Fitting a Nanobody to a Streptomyces SH3b Domain

A protein surface made of short strands and loops presents a mixed chemical problem. Its nonpolar side chains reward a partner that shields them from water, but any backbone or charged group buried alongside them needs a replacement for the water it loses. The target here, an SH3b domain-containing protein from Streptomyces, offered such a surface, and the binder was a nanobody (VHH) of 124 residues.

Target sequence: MLRTLRRLSALTLIPAALALPLAGTATATSTPPSGIGTGYPLSNYVGTPHPLLDVGTTCTRVTDTRSAKNSEDSGRVITLYLDPRCETPVAIIPPGDGWAWIAEVGAMSYTTSAA

Starting nanobody sequence: QVQLVESGGGLVQAGDSLRVSCAGSGFTMEYYVMGWFRQAPGKEREFVASIVGDDYINYADSVRGRFTISRDNAESMMYLQMNSLKPEDTAVYYCAAYRLNNVYYDDIDTYDYWGQGTQVTVSS

Folding the sequences together gives this model.
């Protein structure tokens, strides 16, 4: 026995309320870091890598970085600083280049600029 | 290959001003530490000034307030404006460079490339 369900054509005015729930999601960062370059905690590109982002002129702190690479296609120059306030330059890394040794105590901040 | 050529040296009187220049070729000057050194007769070559990045400048104590280093990376030129010259400023002035990889900007041993020098003589 086939029951035919008649759908009533009802004009429904649904207000487009973008009520996004404020979910306090503690998201584990599953997105792989994507940067213009890579910093390393030891000389010669050794140790757990971390991304270097295109931060522009905003002085940005970085984990101890003793070597770094700049991606060939980045279009950016990475300047690394010995101090946390971008005051003392220790390395300047153009696109496609790397620096196997930056400083004994590691770089603490960086900026990026046009290549 | 990297080349550095100084110019603008000469004979001046004490109290005068003089500008010396360094023309660079074969490298991207922006990525380098550029420095001025000088060697007076009978003395060791000594640090005068350095410039790295846009604004990071260091001077020897003996020249601070009298000398001004600058550079034009697009033209691959570095300058030393020397004001209030003294007889003790008499020396051969050398342009030098190294690829920035350390913060020892005043250490002669870190500089890889050198010009031939230009003579500055300050008479009393």
């Amino acid at each position: 026995m086939l029951r035919t369900l008649r759908r009533l054509s009802a004009l429904t005015l649904i207000p487009a309320a973008l009520a996004l729930p404020l979910a306090g999601t503690a998201t584990a960062t599953s997105t792989p870091p994507s940067g213009i370059g890579t910093g390393y905690p030891l000389s010669n590109y050794v140790g757990t890598p971390h991304p270097l982002l295109d931060v522009g002129t905003t002085c940005t702190r970085v984990t101890d970085t003793r070597s770094a690479k700049n991606s060939e296609d980045s279009g950016r120059v990475i300047t690394l600083y010995l101090d946390p306030r971008c005051e003392t330059p220790v390395a300047i890394i153009p696109p496609g280049d790397g620096w196997a040794w930056i400083a004994e105590v590691g770089a603490m901040s960086y900026t990026t600029s046009a290549a | 290959q990297v080349q550095l050529v100084e110019s603008g040296g000469g004979l001046v009187q004490a109290g005068d001003s003089l500008r010396v220049s360094c023309a660079g070729s074969g490298f991207t000057m922006e990525y380098y530490v550029m420095g001025w050194f000088r060697q007076a007769p009978g003395k060791e070559r000594e640090f005068v000034a350095s410039i790295v990045g846009d604004d990071y400048i260091n001077y020897a104590d003996s020249v601070r307030g009298r000398f001004t280093i600058s550079r034009d990376n697009a033209e691959s030129m570095m300058y030393l404006q020397m004001n209030s010259l003294k007889p003790e400023d008499t020396a051969v002035y050398y342009c030098a460079a190294y690829r920035l990889n350390n913060v020892y900007y005043d250490d002669i041993d870190t500089y890889d490339y050198w010009g031939q020098g230009t003579q500055v003589t300050v008479s009393s």

All structures and binding outcomes described here were computational predictions, and none was measured. Residues are numbered sequentially along each chain, without an antibody numbering scheme.

In the starting model, all three binding loops met the target: CDR1 through Y31, CDR2 through Y56, and CDR3 through R99, L100, V103 and Y105. Each variant was made from the best design so far, called the incumbent, and compared with it. Mutations were always in the binder.

The first variant carried R99K. The binder's arginine had formed a salt bridge with target D97 and a hydrogen bond to the backbone of target I92. The mutation decreased predicted affinity and was discarded. The variant could not be placed reliably on the target, so its contacts were unknown. Lysine keeps the positive charge, but its shorter side chain may have been less able to serve both partners.

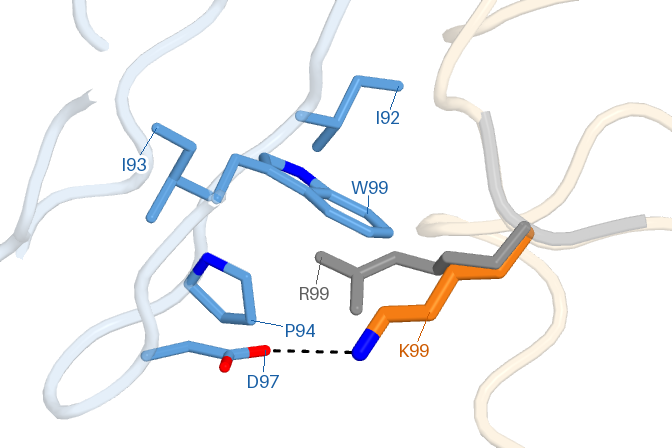
R99K is shown with the old side chain in gray, the new one in orange, and target residues I92, I93, P94, D97 and W99 in blue. Dashes in these pictures mark polar contacts in a single prediction; only those that persist from model to model count as bonds in the text.

N102S shortened a CDR3 asparagine that only grazed target V90, W101 and I102. This variant was predicted to bind less strongly, and the starting design remained the incumbent. No dependable model of the complex emerged, and the asparagine's light contacts did not explain the loss.

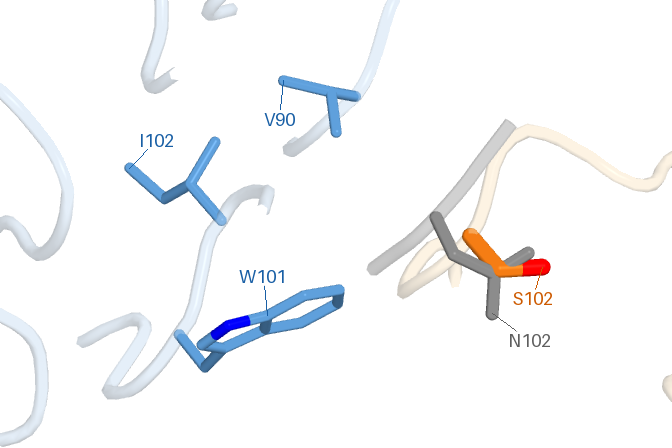
N102S is shown beside target V90, W101 and I102.

Y56W and R99E were made together. The binder's Y56 had rested against target E87, T88 and P89, while R99 engaged target D97 and the I92 backbone. Modelling suggested that the pair greatly loosened binding, and neither was kept. The variant had no well-defined placement. A glutamate facing target D97 would plausibly turn attraction into repulsion, although the bulkier tryptophan could also have contributed.

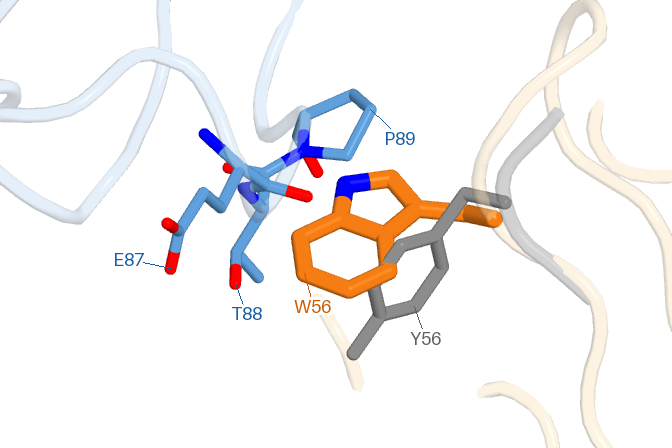
Y56W is shown near target E87, T88 and P89, with the variant laid onto the earlier design's pose.

G53L added a side chain in CDR2, where glycine had made no persistent contact with the target. Predicted binding strength was higher than for the incumbent, and this variant took its place. The leucine lay against target T79, Y81, P89 and I92, and binder N101 gained a backbone-to-backbone hydrogen bond with target V90. Leucine probably helped by covering a largely nonpolar patch that glycine could not reach.

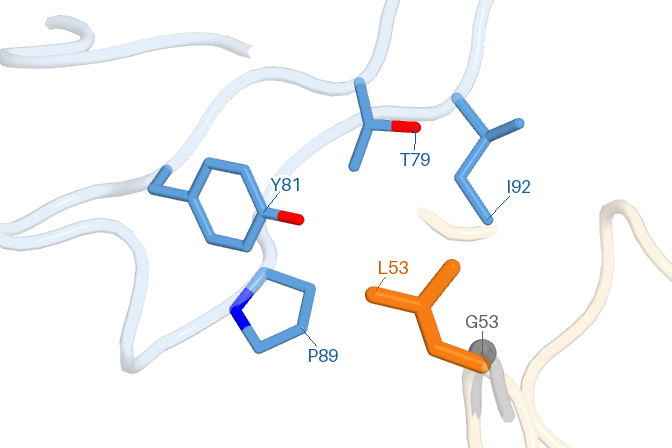
G53L is shown among target T79, Y81, P89 and I92, with the old binder laid onto the new pose.

R99K was then made in the design carrying L53, where the arginine touched target W99 as well as bonding to D97 and the I92 backbone. The mutation decreased computed affinity and was not retained. Lysine preserved the salt bridge and the W99 contact but lacked the hydrogen bond, and binder Y56 lost contact with target T88. In this background, charge alone apparently did not replace everything arginine supplied.

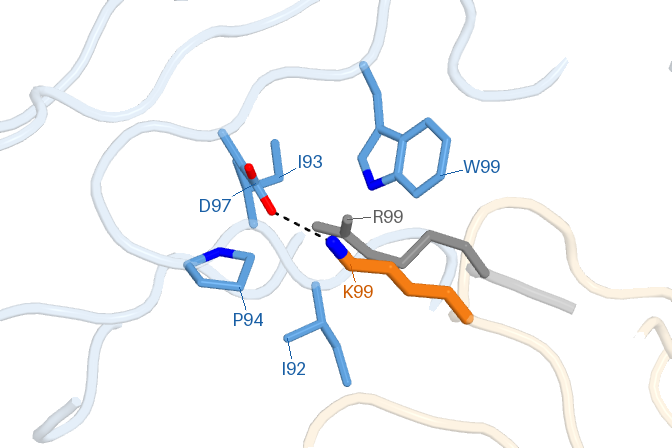
R99K is shown with target I92, I93, P94, D97 and W99.

M29F and E30W changed adjacent residues in CDR1. The methionine had no lasting contact with the target, and the glutamate only brushed target I92. The double variant was predicted to bind more strongly and became the incumbent, carrying both mutations along with L53. W30 lay against target V77 and I92, whereas F29 still made no consistent contact. Binder R99 gained contact with target P94 and lost it with W99, binder L100 gained a backbone-to-backbone hydrogen bond with target I92, and binder L53 no longer touched target T79. An indole should suit two aliphatic neighbors better than a carboxylate does, but neither mutation was tested alone, so the gain belonged to the pair.

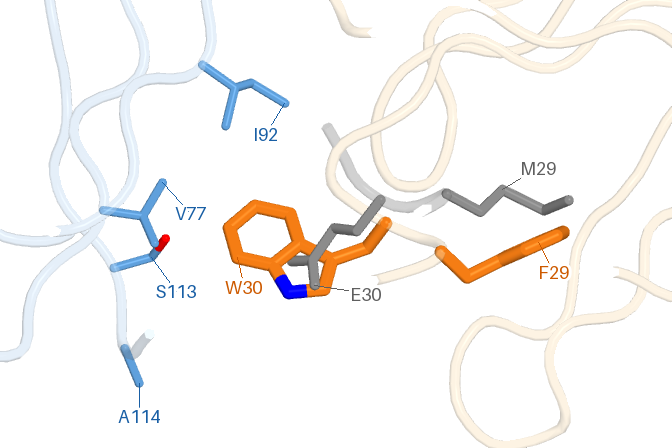
E30W and M29F are shown with target V77, I92, S113 and A114.

The next variant combined Y31N with V103M. The tyrosine had covered target V77, I92 and P94, and the valine had sat against target L82, T88 and V90. Modelling suggested much looser binding, so the incumbent stood. The variant had no reliable binding geometry. Loss of the aromatic surface, crowding by the longer methionine, or both could have been responsible.

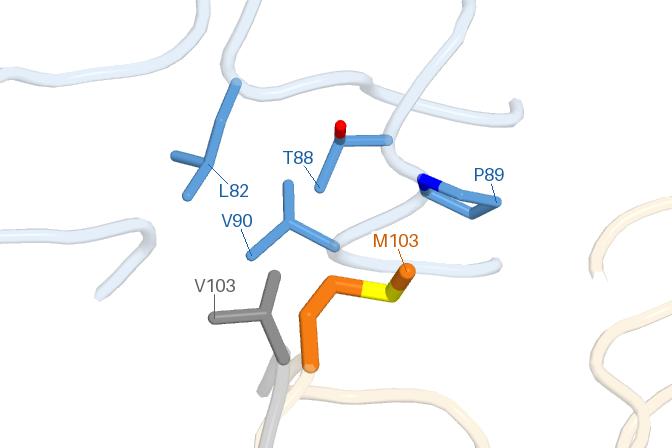
V103M is shown near target L82, T88, P89 and V90, with the variant laid onto the earlier design's pose.

R99L and N102V put two aliphatic residues into CDR3. R99 had engaged target I92, P94 and D97, and the backbone of binder N102 was by now hydrogen-bonded to that of target V90. Predicted binding strength was far lower than for the incumbent, and both mutations were dropped. The complex could not be modelled with confidence. Leucine cannot form a salt bridge, and a β-branched valine might have disturbed the loop backbone, but their effects could not be separated.

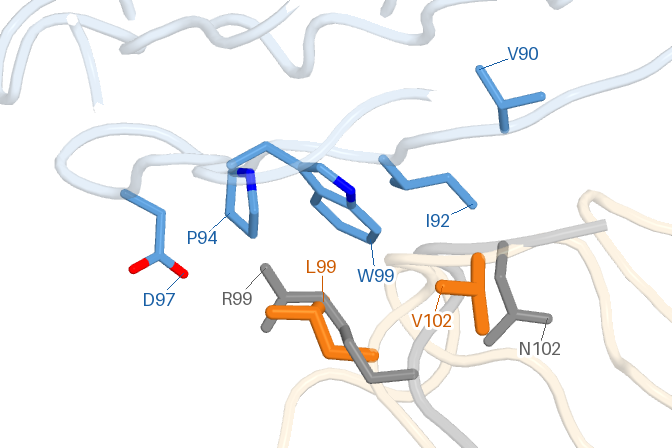
R99L and N102V are shown with target V90, I92, P94, D97 and W99.

V52L added one carbon to a CDR2 side chain that rested on target P89. The mutation sharply decreased predicted affinity and was rejected. With no trustworthy placement of the variant, the cause remained uncertain. The space beside the proline may have been too tight for leucine, or valine may have been supporting the shape of the loop.

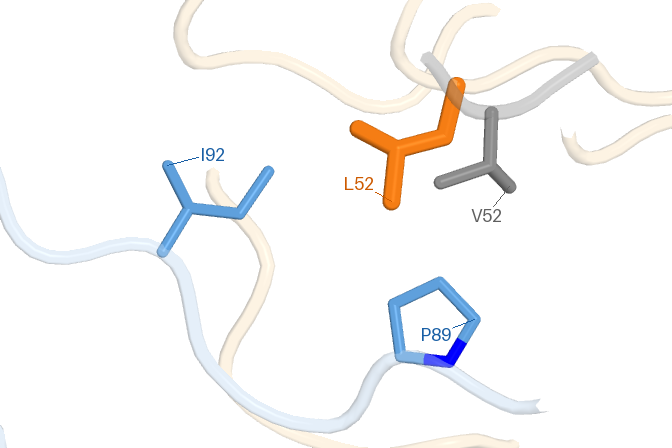
V52L is shown beside target P89 and I92.

L53Y put an aromatic ring in place of the leucine touching target P89 and I92. This variant was expected to bind much less strongly, and leucine stayed. The tyrosine made no stable target contact, and binder W30 lost its contact with target I92. The long, flat side chain probably could not settle where leucine had, so its extra surface went unused.

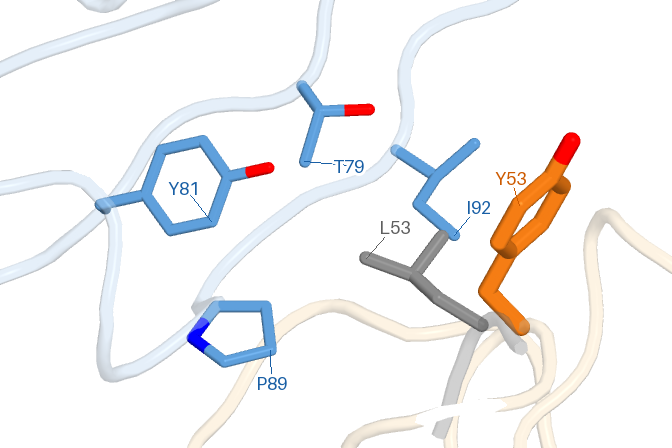
L53Y is shown with target T79, Y81, P89 and I92.

N102Y enlarged the binder residue whose backbone paired with that of target V90. The modelled complex suggested looser binding, and the incumbent was unchanged. The tyrosine only skimmed V90, without the backbone bond. Binder Y105 also lost its hydrogen bond to the backbone of target P89, and binder Y56 lost contact with target E87. Since serine had also done worse here, asparagine may have favored a loop shape that neither replacement maintained.

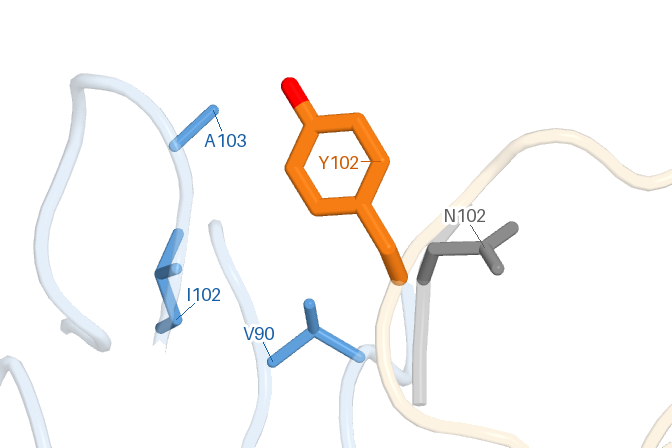
N102Y is shown beside target V90, I102 and A103.

L100I exchanged a CDR3 leucine for its isomer. The leucine had lain along target P89, V90, A91 and I92, with its backbone hydrogen-bonded to that of I92. The mutation greatly decreased computed affinity and was set aside. Isoleucine touched the same residues, but the bond to I92 was gone and its backbone bonded instead to target W99. Moving the branch closer to the main chain probably disturbed the backbone pairing, even though size and hydrophobicity were conserved.

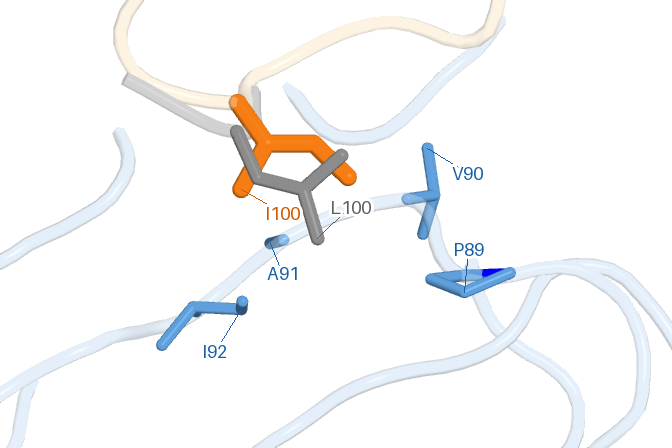
L100I is shown against target P89, V90, A91 and I92.

V103P placed a proline in CDR3, where valine had contacted target L82, T88 and V90. Predicted binding strength was higher than for the incumbent, so P103 was carried forward with F29, W30 and L53. The proline kept contact with target L82 and V90 and reached W101 in place of T88, while binder N101 ceased to pack against target W99. Proline offers a compact nonpolar ring and restricts backbone rotation, so it may have both fitted this patch and held the loop near its bound shape.

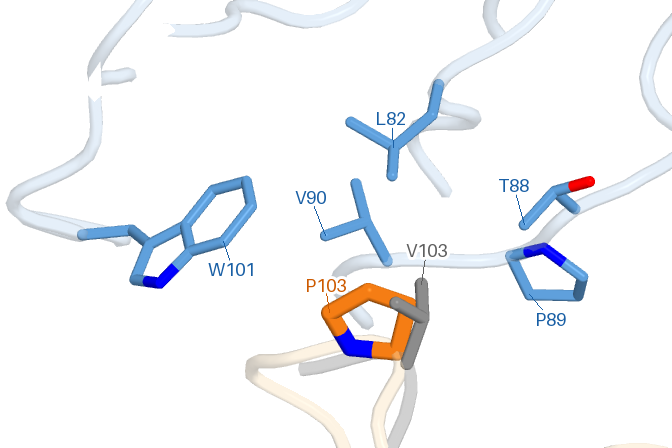
V103P is shown among target L82, T88, P89, V90 and W101.

R99H replaced the arginine that bonded to the target's I92 backbone, lay against P94 and paired with D97. The mutation decreased predicted affinity by a large margin and was not kept. No convincing arrangement of the two proteins was found. Histidine is shorter than arginine and mostly uncharged at neutral pH, so it probably made a poor partner for the aspartate.

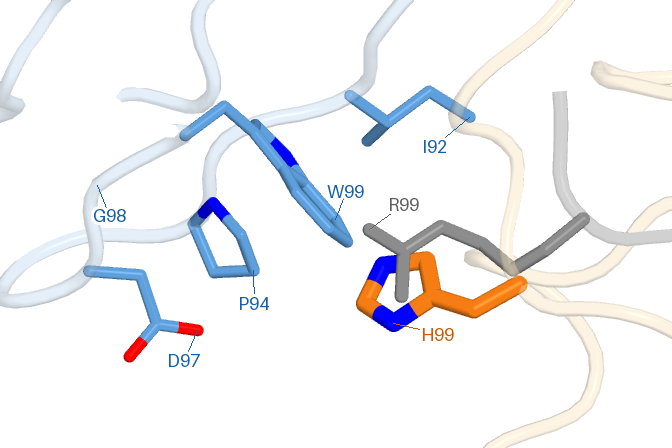
R99H is shown with target I92, P94, D97, G98 and W99.

L100V shortened the leucine that spanned target P89 through I92 and shared a backbone hydrogen bond with I92. The variant was predicted to bind far less strongly, and the incumbent remained. Valine kept that bond and the contacts with A91 and I92, but no longer reached P89 or V90. Binder Y56 also lost a hydrogen bond to the backbone of target C86 and gained contact with T88. Together with the isoleucine result, this suggested that both the reach and the branching of leucine mattered.

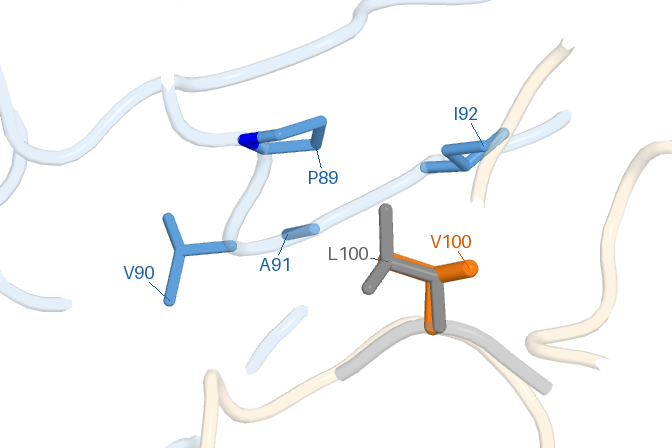
L100V is shown against target P89, V90, A91 and I92.

L53T introduced a smaller, more polar residue where leucine met target P89 and I92. The modelled complex suggested much looser binding, and the mutation was discarded. Threonine made no sustained contact, and binder Y56 again traded its bond to the target's C86 backbone for contact with T88. Glycine, tyrosine and threonine had all failed to engage this patch, which implied a preference for a medium-sized aliphatic side chain.

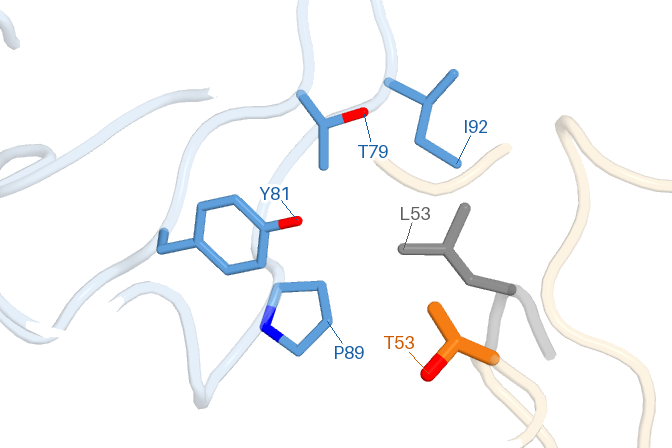
L53T is shown with target T79, Y81, P89 and I92.

R99K was next made in the incumbent carrying P103, where arginine still engaged target I92, P94 and D97. Predicted binding strength was about level with that of the incumbent, which kept its place and its arginine. Lysine retained the salt bridge and the P94 contact, though not the hydrogen bond to I92. The mutations accumulated since its previous test may have steadied the interface enough to make that bond dispensable. The cost of a substitution thus depended on the design that received it.

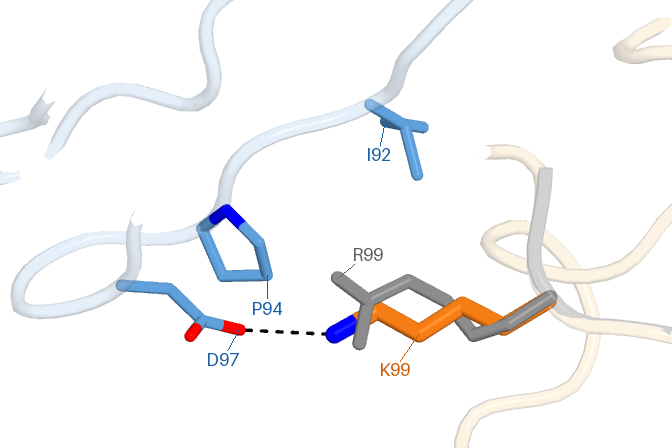
R99K is shown near target I92, P94 and D97, with the old binder laid onto the new pose.

Y31I was paired with P103E. The tyrosine had contacted target V77, I92 and P94, and the proline target L82, V90 and W101. Together the mutations greatly decreased predicted affinity, and neither was adopted. The variant's position on the target was unresolved. Glutamate would bring a charge to a nonpolar patch and release the proline's constraint, while isoleucine would lack the breadth of the ring, and either could have done the damage.

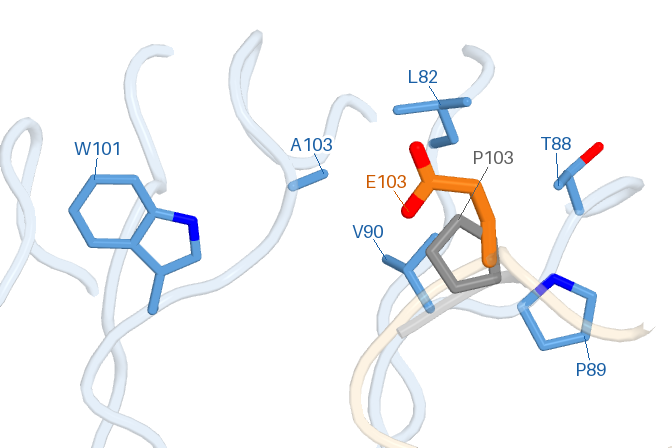
P103E is shown with target L82, T88, P89, V90, W101 and A103.

Y31A and L100V shortened two binder side chains, the tyrosine over target V77, I92 and P94 and the leucine along target P89 through I92. This variant was expected to bind much less strongly, and the incumbent was retained. Its contacts could not be assigned reliably. Loss of nonpolar coverage was a likely cause, but L100V had already been very costly alone, so the result said little about the alanine.

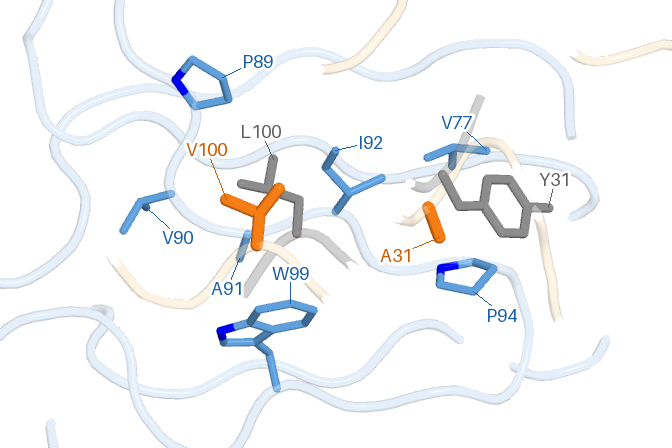
L100V and Y31A are shown with target V77, P89, V90, A91, I92, P94 and W99.

The best design overall therefore carried M29F, E30W, G53L and V103P. It was predicted to bind far more strongly than the starting nanobody, and its interface was modelled with confidence.

Final nanobody sequence: QVQLVESGGGLVQAGDSLRVSCAGSGFTFWYYVMGWFRQAPGKEREFVASIVLDDYINYADSVRGRFTISRDNAESMMYLQMNSLKPEDTAVYYCAAYRLNNPYYDDIDTYDYWGQGTQVTVSS

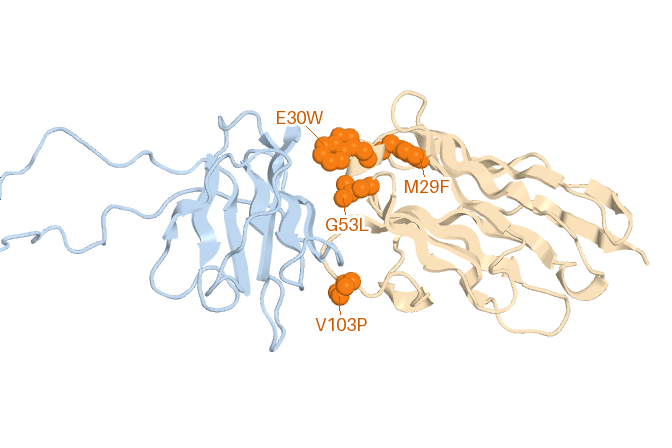
The whole final complex is shown with the target in pale blue, the binder in pale orange, and the side chains that differ from the start as orange spheres.

Taken together, the predictions favored a binder that covered the target's nonpolar stretch from P89 to I92 while hydrogen-bonding to its backbone. CDR3 did both. Binder L100 lay along the stretch, the backbones of binder L100 and N102 paired with target I92 and V90 respectively, and binder Y105 bonded to the backbone of target P89. Nearby, the backbone of binder N101 bonded to target W99, and binder P103 and Y104 met target W101. The preferred side chains were leucine at binder position 100, asparagine at 102 and proline at 103. Position 99 called for a long, positively charged residue facing target D97, with arginine the safer choice and lysine comparable only in the final background.

In the other loops, the predictions favored valine at 52 and leucine at 53 against target P89, with binder Y56 alongside, bonding to the backbone of target C86. The aromatic binder residues W30 and Y31 covered target V77 and I92, although these positions, like 56, were changed only in combination with others. The changes to avoid were β-branched residues at 100, a longer side chain at 52, a small or aromatic one at 53, and serine or tyrosine at 102. Every variant that removed the positive charge at 99 or the ring at 31 was also predicted to bind far more weakly. Added hydrophobicity was not sufficient at this site, where the predictions favored nonpolar side chains whose length and shape fitted the surface and left the backbone hydrogen bonds intact.